# Side-chain edits to a minibinder against a thermonuclease family protein

Target, a thermonuclease family protein from Alphaproteobacteria (possibly a single domain): MLVLGAQEHMTPATRVTGPARVIDGDTLVIGGRRIRILGIDAPERDQTCHDAAGETWTCGGAARQALAARIARQPVSCHVAGPDRYGRDLARCSTGGTNLAAWLVREGWAVPAGEEQGRYRAAAREAEARGAGMWRGSFMRPADWRRAGDRPHREGADDER

Starting binder, 63 residues: MSKKEKLKIVKELKKKLKYKKGPDRLYIKRLIRMMDRIVKLGKMSDKEFKRYYRFVKRMLKKR

A model of the two together, with the target as the first chain:
Amino acid sequence: MLVLGAQEHMTPATRVTGPARVIDGDTLVIGGRRIRILGIDAPERDQTCHDAAGETWTCGGAARQALAARIARQPVSCHVAGPDRYGRDLARCSTGGTNLAAWLVREGWAVPAGEEQGRYRAAAREAEARGAGMWRGSFMRPADWRRAGDRPHREGADDER
Amino acid sequence: MSKKEKLKIVKELKKKLKYKKGPDRLYIKRLIRMMDRIVKLGKMSDKEFKRYYRFVKRMLKKR
């Protein structure tokens, strides 16, 4: 028996395969199911980054477009591992034999995050070394972007300046 | 807030960075350098500057 992670120890395998609609750099819809790619965090749709010269660019939109382009018209196959704390389906996804999480991280469109993040640390180091994607300059980690920007009214109780 | 005032604040953040320890230090350093560059380019609004300043200041309070 090959040890391929937890494949033989997964909960009932829920395989979802088909055309994917890309919501953002780490979220897909396949067959009406909203799938969150496990082990990574991509920039939010409204997130901006900065290049080496300090110019602002829309890295959230770029990450979404990069994922859509990588998928093109190929089917995406996902193995659902379970829900996140919000009830979304967390899954490991591939297209054309390519692990999408690994590809996104290696190309600099996502960072390792969450339970399986250790699987992608080498890819992240490669992306940083090459200046790929978001690594062409500086960026706020997606979780920090959400935290800094989410709930501006409620956190804005201290925003009266 | 003038460009000069923003740069003064960035300079103080750089001073506080010297006392920041732990795995986030490099990340925070990169954000401060970004703020410095964008303010020098004249491309950081008061709203954007305050957002980044509050976040970085909070991170610099962590040990």

The site combined two parts of the target. Strands and a loop supplied H50, A52, A53, G54 and E55, while a loop carrying S138, M140 and R141 led into a helix bearing D144, W145, R147 and A148, with E128 on another helix. The binder faced them with helix 2, helix 3 and the intervening loop.

All structures and binding effects described here were computed, and none was measured. Each variant was made from the running best, initially the starting binder, and compared with it.

## Helices 2 and 3 around target R141 and D144

Variant 1 combined D24Y and Y27W in helix 2. Binder D24 had formed a salt bridge with target R141, while Y27 had packed against R141 and D144 and hydrogen-bonded to D144 and the R141 backbone. The variant ranked worse. Y24 lay against R141, and W27 against target W135, F139 and R141. The new packing, including some elsewhere, apparently did not repay the lost polar bonds.

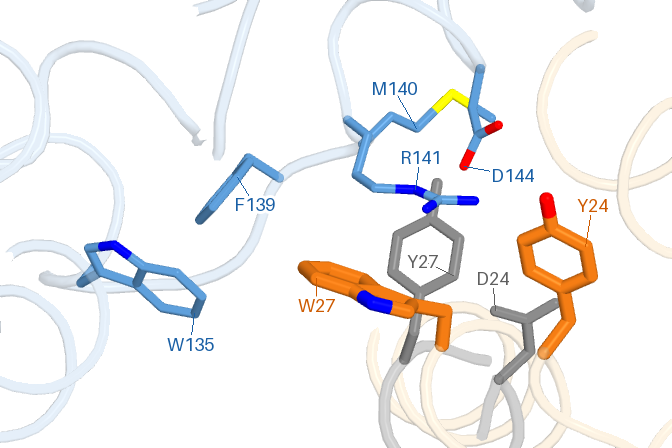
Binder edits D24Y and Y27W near target W135, F139, R141 and D144, with old side chains in gray, new ones in orange and target residues in blue. Here and below, any dashes link polar atoms that lie close in one sampled model; the text follows the consensus of the predictions, so the two can differ.

Variant 2 made R51K and F55Y in helix 3. Binder R51 had rested on target W145 and A148 and bonded to the W145 backbone, and F55 had packed on M140 and D144. Predicted affinity fell. K51 kept the arginine's contacts, and Y55 added packing on A148 and a hydrogen bond to D144, so the contacts did not explain the decline.

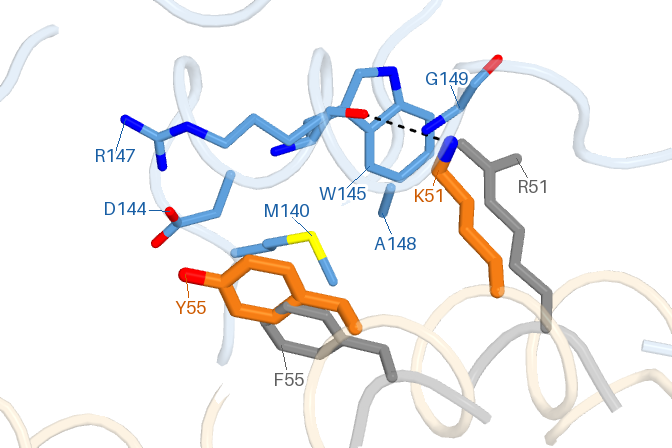
Binder edits R51K and F55Y beside target M140, D144, W145 and A148.

Variant 3 paired Y27Q with R30N, replacing the tyrosine on target R141 and D144 and an arginine salt-bridged to target E128. Computed binding went down. Q27 still packed on R141 and bonded to D144, but missed the backbone bond. The short, neutral N30 found no lasting partner, and binder D24 lost its salt bridge too. Any of these losses could have contributed.

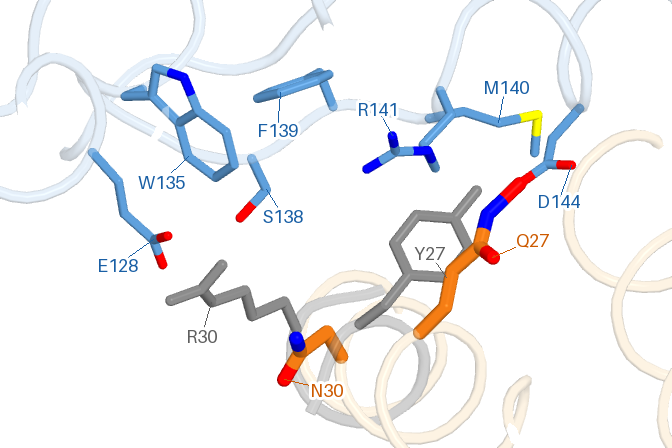
Binder edits Y27Q and R30N with target E128, R141 and D144.

## The connecting loop and its flanking helices

Variant 4 carried K43E alone, at a loop lysine that had formed a salt bridge with target E55. Predicted affinity decreased sharply, and the binder could not be placed with confidence. Reversing the charge probably turned attraction to E55 into repulsion.

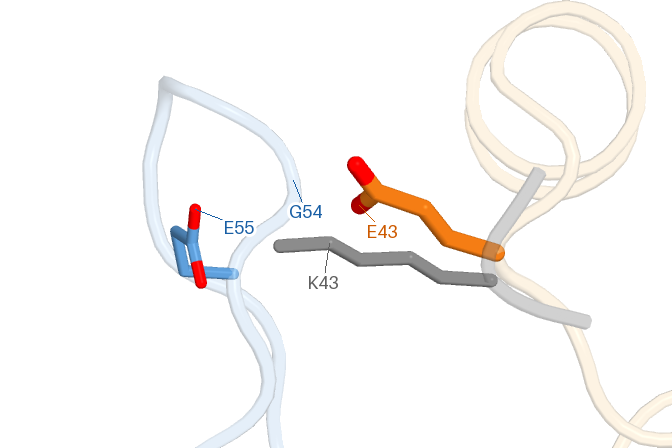
Binder edit K43E next to target G54 and E55.

In variant 5, L41I changed a helix 2 residue that had grazed target A53, and Y52L changed a helix 3 residue packed on target M140. This pair ranked far worse and gave no reliable binding geometry. Leucine may have covered the methionine less well than an aromatic ring, or the β-branched isoleucine may have disturbed helix 2.

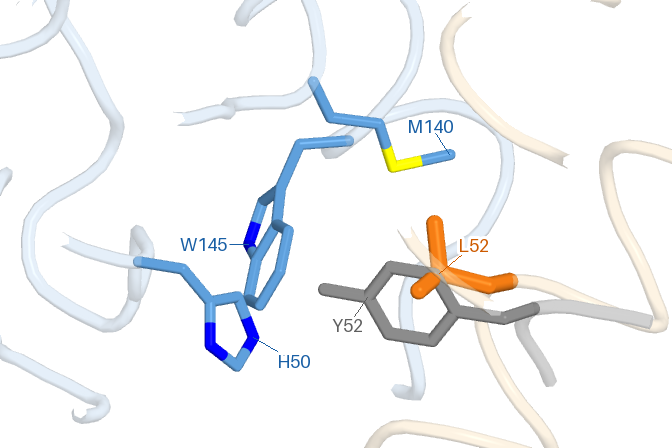
Binder edit Y52L near target H50, M140 and W145.

Variant 6 introduced R30H and R54Y. Binder R30 had paired with target E128, whereas R54 had made no steady contact. The edits were expected to reduce affinity. H30 no longer engaged the target, and Y54 only brushed target E160. Although binder I38 and E48 gained packing on target G54 and H50, respectively, the missing salt bridge plausibly mattered more.

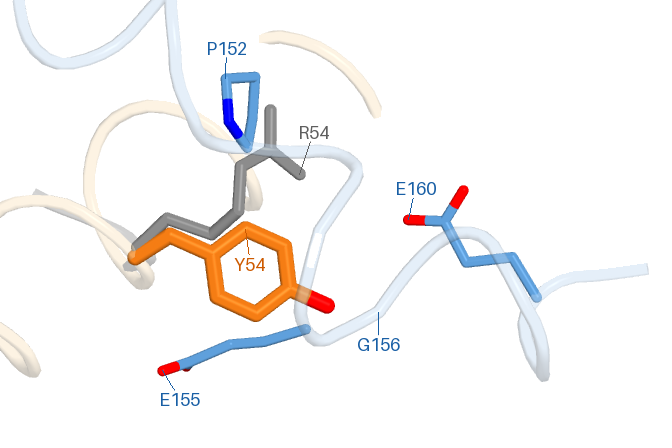
Binder edit R54Y near target P152, E155, G156 and E160, with the old binder superimposed on the new pose.

Variant 7 joined Y27F to R30N, altering the binder's partners for target R141, D144 and E128. Computed binding dropped steeply, and no trustworthy pose emerged. Phenylalanine lacks the hydroxyl of tyrosine. Since R30N had done less harm alongside Q27, which still bonded to D144, hydrogen bonding at position 27 seemed important.

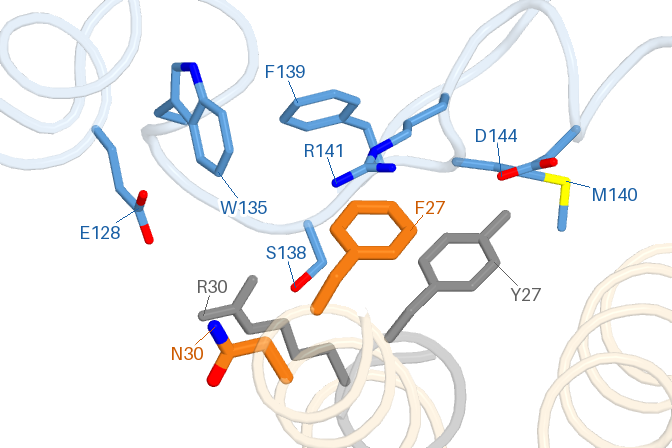
Binder edits Y27F and R30N with target E128, M140, R141 and D144.

## The periphery and the face toward target W145

Variant 8 placed K20F in a binder loop and M59Y in helix 3, where neither original residue had touched the target consistently. Predicted affinity rose, and the variant became the running best. Neither aromatic side chain made a steady contact in this model, leaving the gain unexplained.

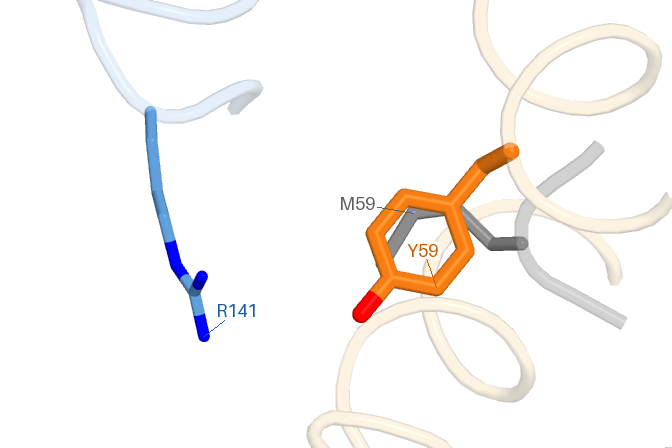
Binder edit M59Y near target R141.

Variant 9 combined L41F and R51K. Binder L41 had lightly touched target A53, and R51 had packed on W145 and A148 while bonding to the W145 backbone. It ranked worse. F41 made no stable contact, K51 kept the packing but moved its hydrogen bond to the A148 backbone, and binder K43 lost its hold on target E55. That broken salt bridge was a plausible cause, though it could not be assigned to either edit.

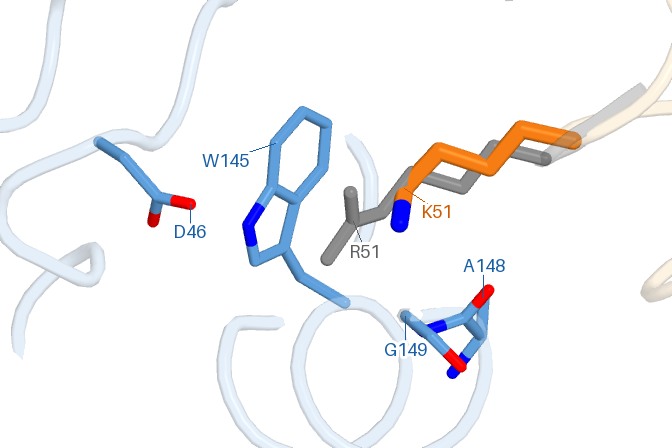
Binder edit R51K beside target D46, W145, A148 and G149.

Variant 10 made Y27F and R51I, at residues that had hydrogen-bonded to the target backbone at R141 and W145, respectively. A large decrease in predicted affinity followed, with no dependable pose. Neither new side chain can donate a hydrogen bond, so both helices may have lost an anchor at once.

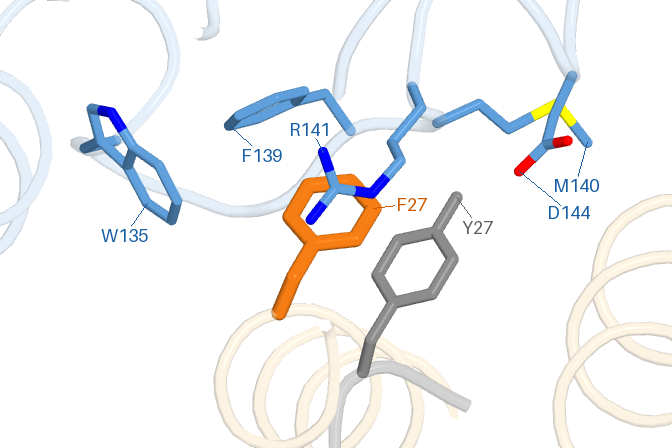
Binder edit Y27F among target W135, F139, M140, R141 and D144.

## The face toward target H50 and G54, and helix 1

Variant 11 introduced R37L and I38V in helix 2. In the running best, R37 had bonded to the backbone of target A52, and I38 had packed on H50 and G54. Computed binding went up, and both edits were carried forward. L37 lightly touched A52, A53 and G54, while V38 retained the isoleucine's contacts. Binder Y27 gained packing on target M140, as did Y52 on H50. Smaller nonpolar side chains may have let the binder settle closer to this alanine- and glycine-lined surface.

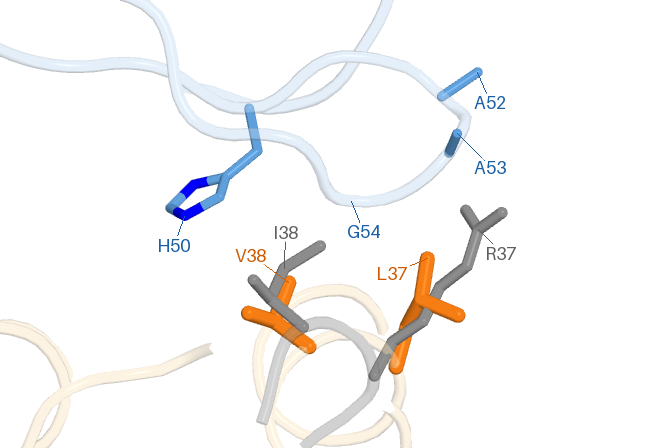
Binder edits R37L and I38V against target H50, A52, A53 and G54.

Variant 12 paired V38F, at the valine on target H50 and G54, with K50R, at a helix 3 lysine without a regular partner. It ranked far worse. F38 reached the same residues and R50 remained unengaged, but the binder shifted. Binder K43 gained packing on target G54, while Y27 came off M140, and M34 and Y52 came off H50. The bulky ring had probably wedged the surfaces apart.

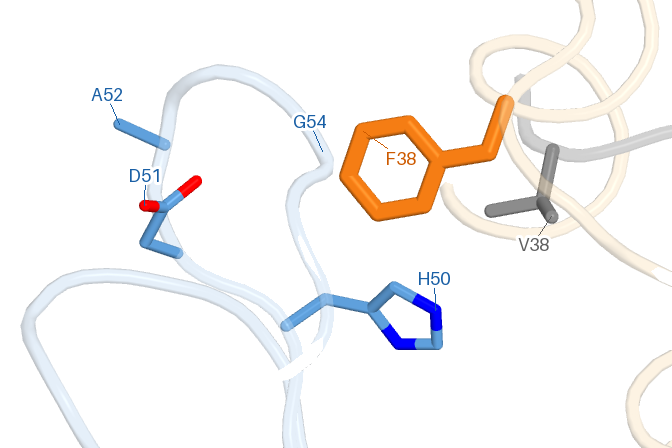
Binder edit V38F near target H50, D51, A52 and G54.

Variant 13 tested K6E in helix 1, where the lysine had made no persistent target contact. Predicted affinity was essentially unchanged, and the edit was not kept. E6 made none either, which likely explained why this charge reversal was tolerated when K43E was not.

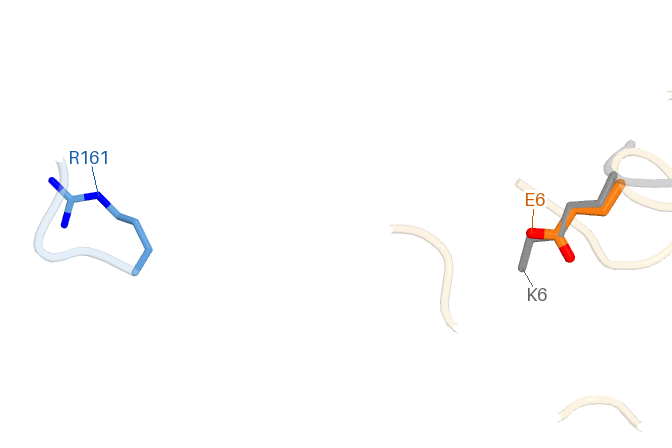
Binder edit K6E with target R161.

Variant 14 combined the reversion F20K with V38S. Binder F20 had stayed clear of the target, and V38 had packed on H50 and G54. The variant ranked about the same, so the running best stood. K20 remained unengaged, S38 traded packing for a hydrogen bond to the G54 backbone, and binder R51 gained a salt bridge with target D46. A small polar residue thus seemed acceptable at position 38 and F20 dispensable, although opposing effects could have cancelled.

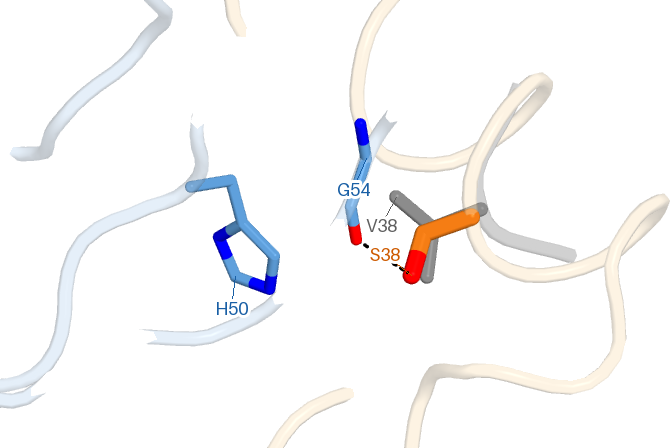
Binder edit V38S beside target H50 and G54.

## The patch at target M140 and D144

Variant 15 carried only F55V, at the helix 3 ring packed on target M140 and D144. The edit was expected to enhance affinity and entered the running best. V55 kept both contacts, and binder L37, R51 and R58 gained packing on target A53, M140 and R147, respectively, although K43 stopped packing on E55. Removing bulk probably let helix 3 sit closer, consistent with the absence of any gain in the variant containing the larger Y55.

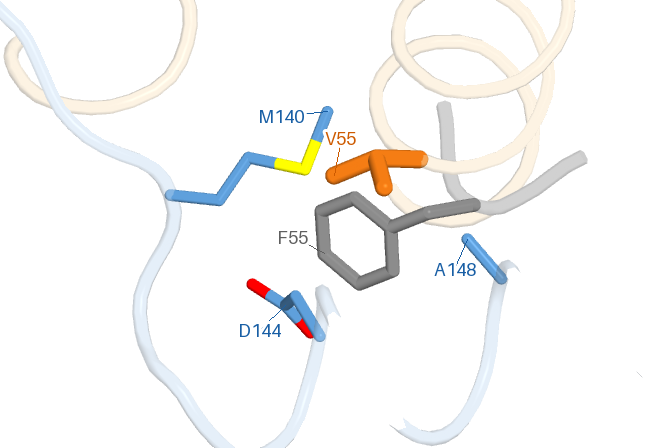
Binder edit F55V against target M140, D144 and A148.

Variant 16 made Y27M alone. The tyrosine had packed on target M140, R141 and D144 and bonded to D144 and the R141 backbone. Predicted affinity decreased. M27 only skimmed R141 and D144, and binder L37 lost its packing on A53. Together with the variants containing W27, Q27 and F27, this suggested that the position needed both the ring and the hydroxyl.

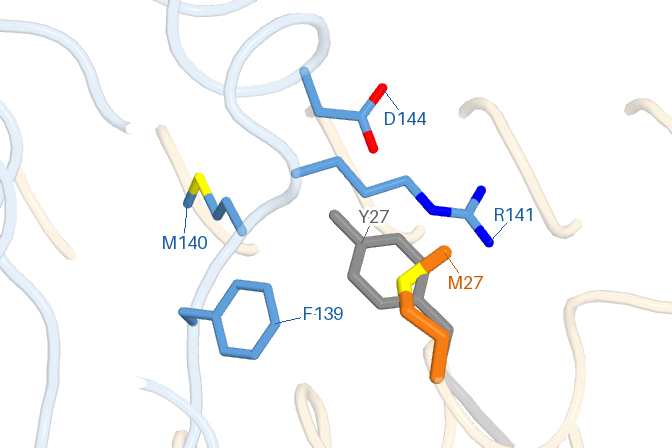
Binder edit Y27M near target F139, M140, R141 and D144.

## The resulting design and the target's preferences

Variant 15 was the overall best, carrying K20F, R37L, I38V, F55V and M59Y: MSKKEKLKIVKELKKKLKYFKGPDRLYIKRLIRMMDLVVKLGKMSDKEFKRYYRVVKRYLKKR

It ranked far better than the start, with a confidently predicted interface. In this model, binder Y59 packed on target D144 and hydrogen-bonded to R141 and D144, contacts it had lacked when introduced.

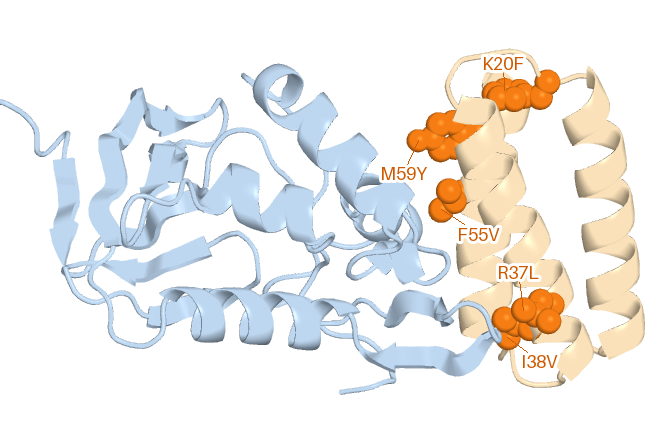
The final complex, with the target in pale blue, the binder in pale orange and side chains that differ from the start as orange spheres.

The predictions favored a binder with tyrosine at position 27, packing and hydrogen-bonding at target R141 and D144, and with complementary charges around it: D24 for target R141, R30 for E128 and K43 for E55. They also favored keeping binder R51 against target W145 and A148, and Y52 across H50 and M140, with L31 and M34 completing the nonpolar face. Of these positions, only 27 and 43 were edited singly, and 31 and 34 were never varied.

Compact side chains were preferred where the surfaces met closely: valine at binder position 55 against target M140 and D144, and leucine at 37 with valine, or possibly serine, at 38 against the H50 to G54 segment. The changes to avoid, according to the predictions, were a negative charge facing target E55, bulky rings at binder positions 38 and 55, and trading the existing salt bridges or the hydrogen bonds of Y27 for extra packing.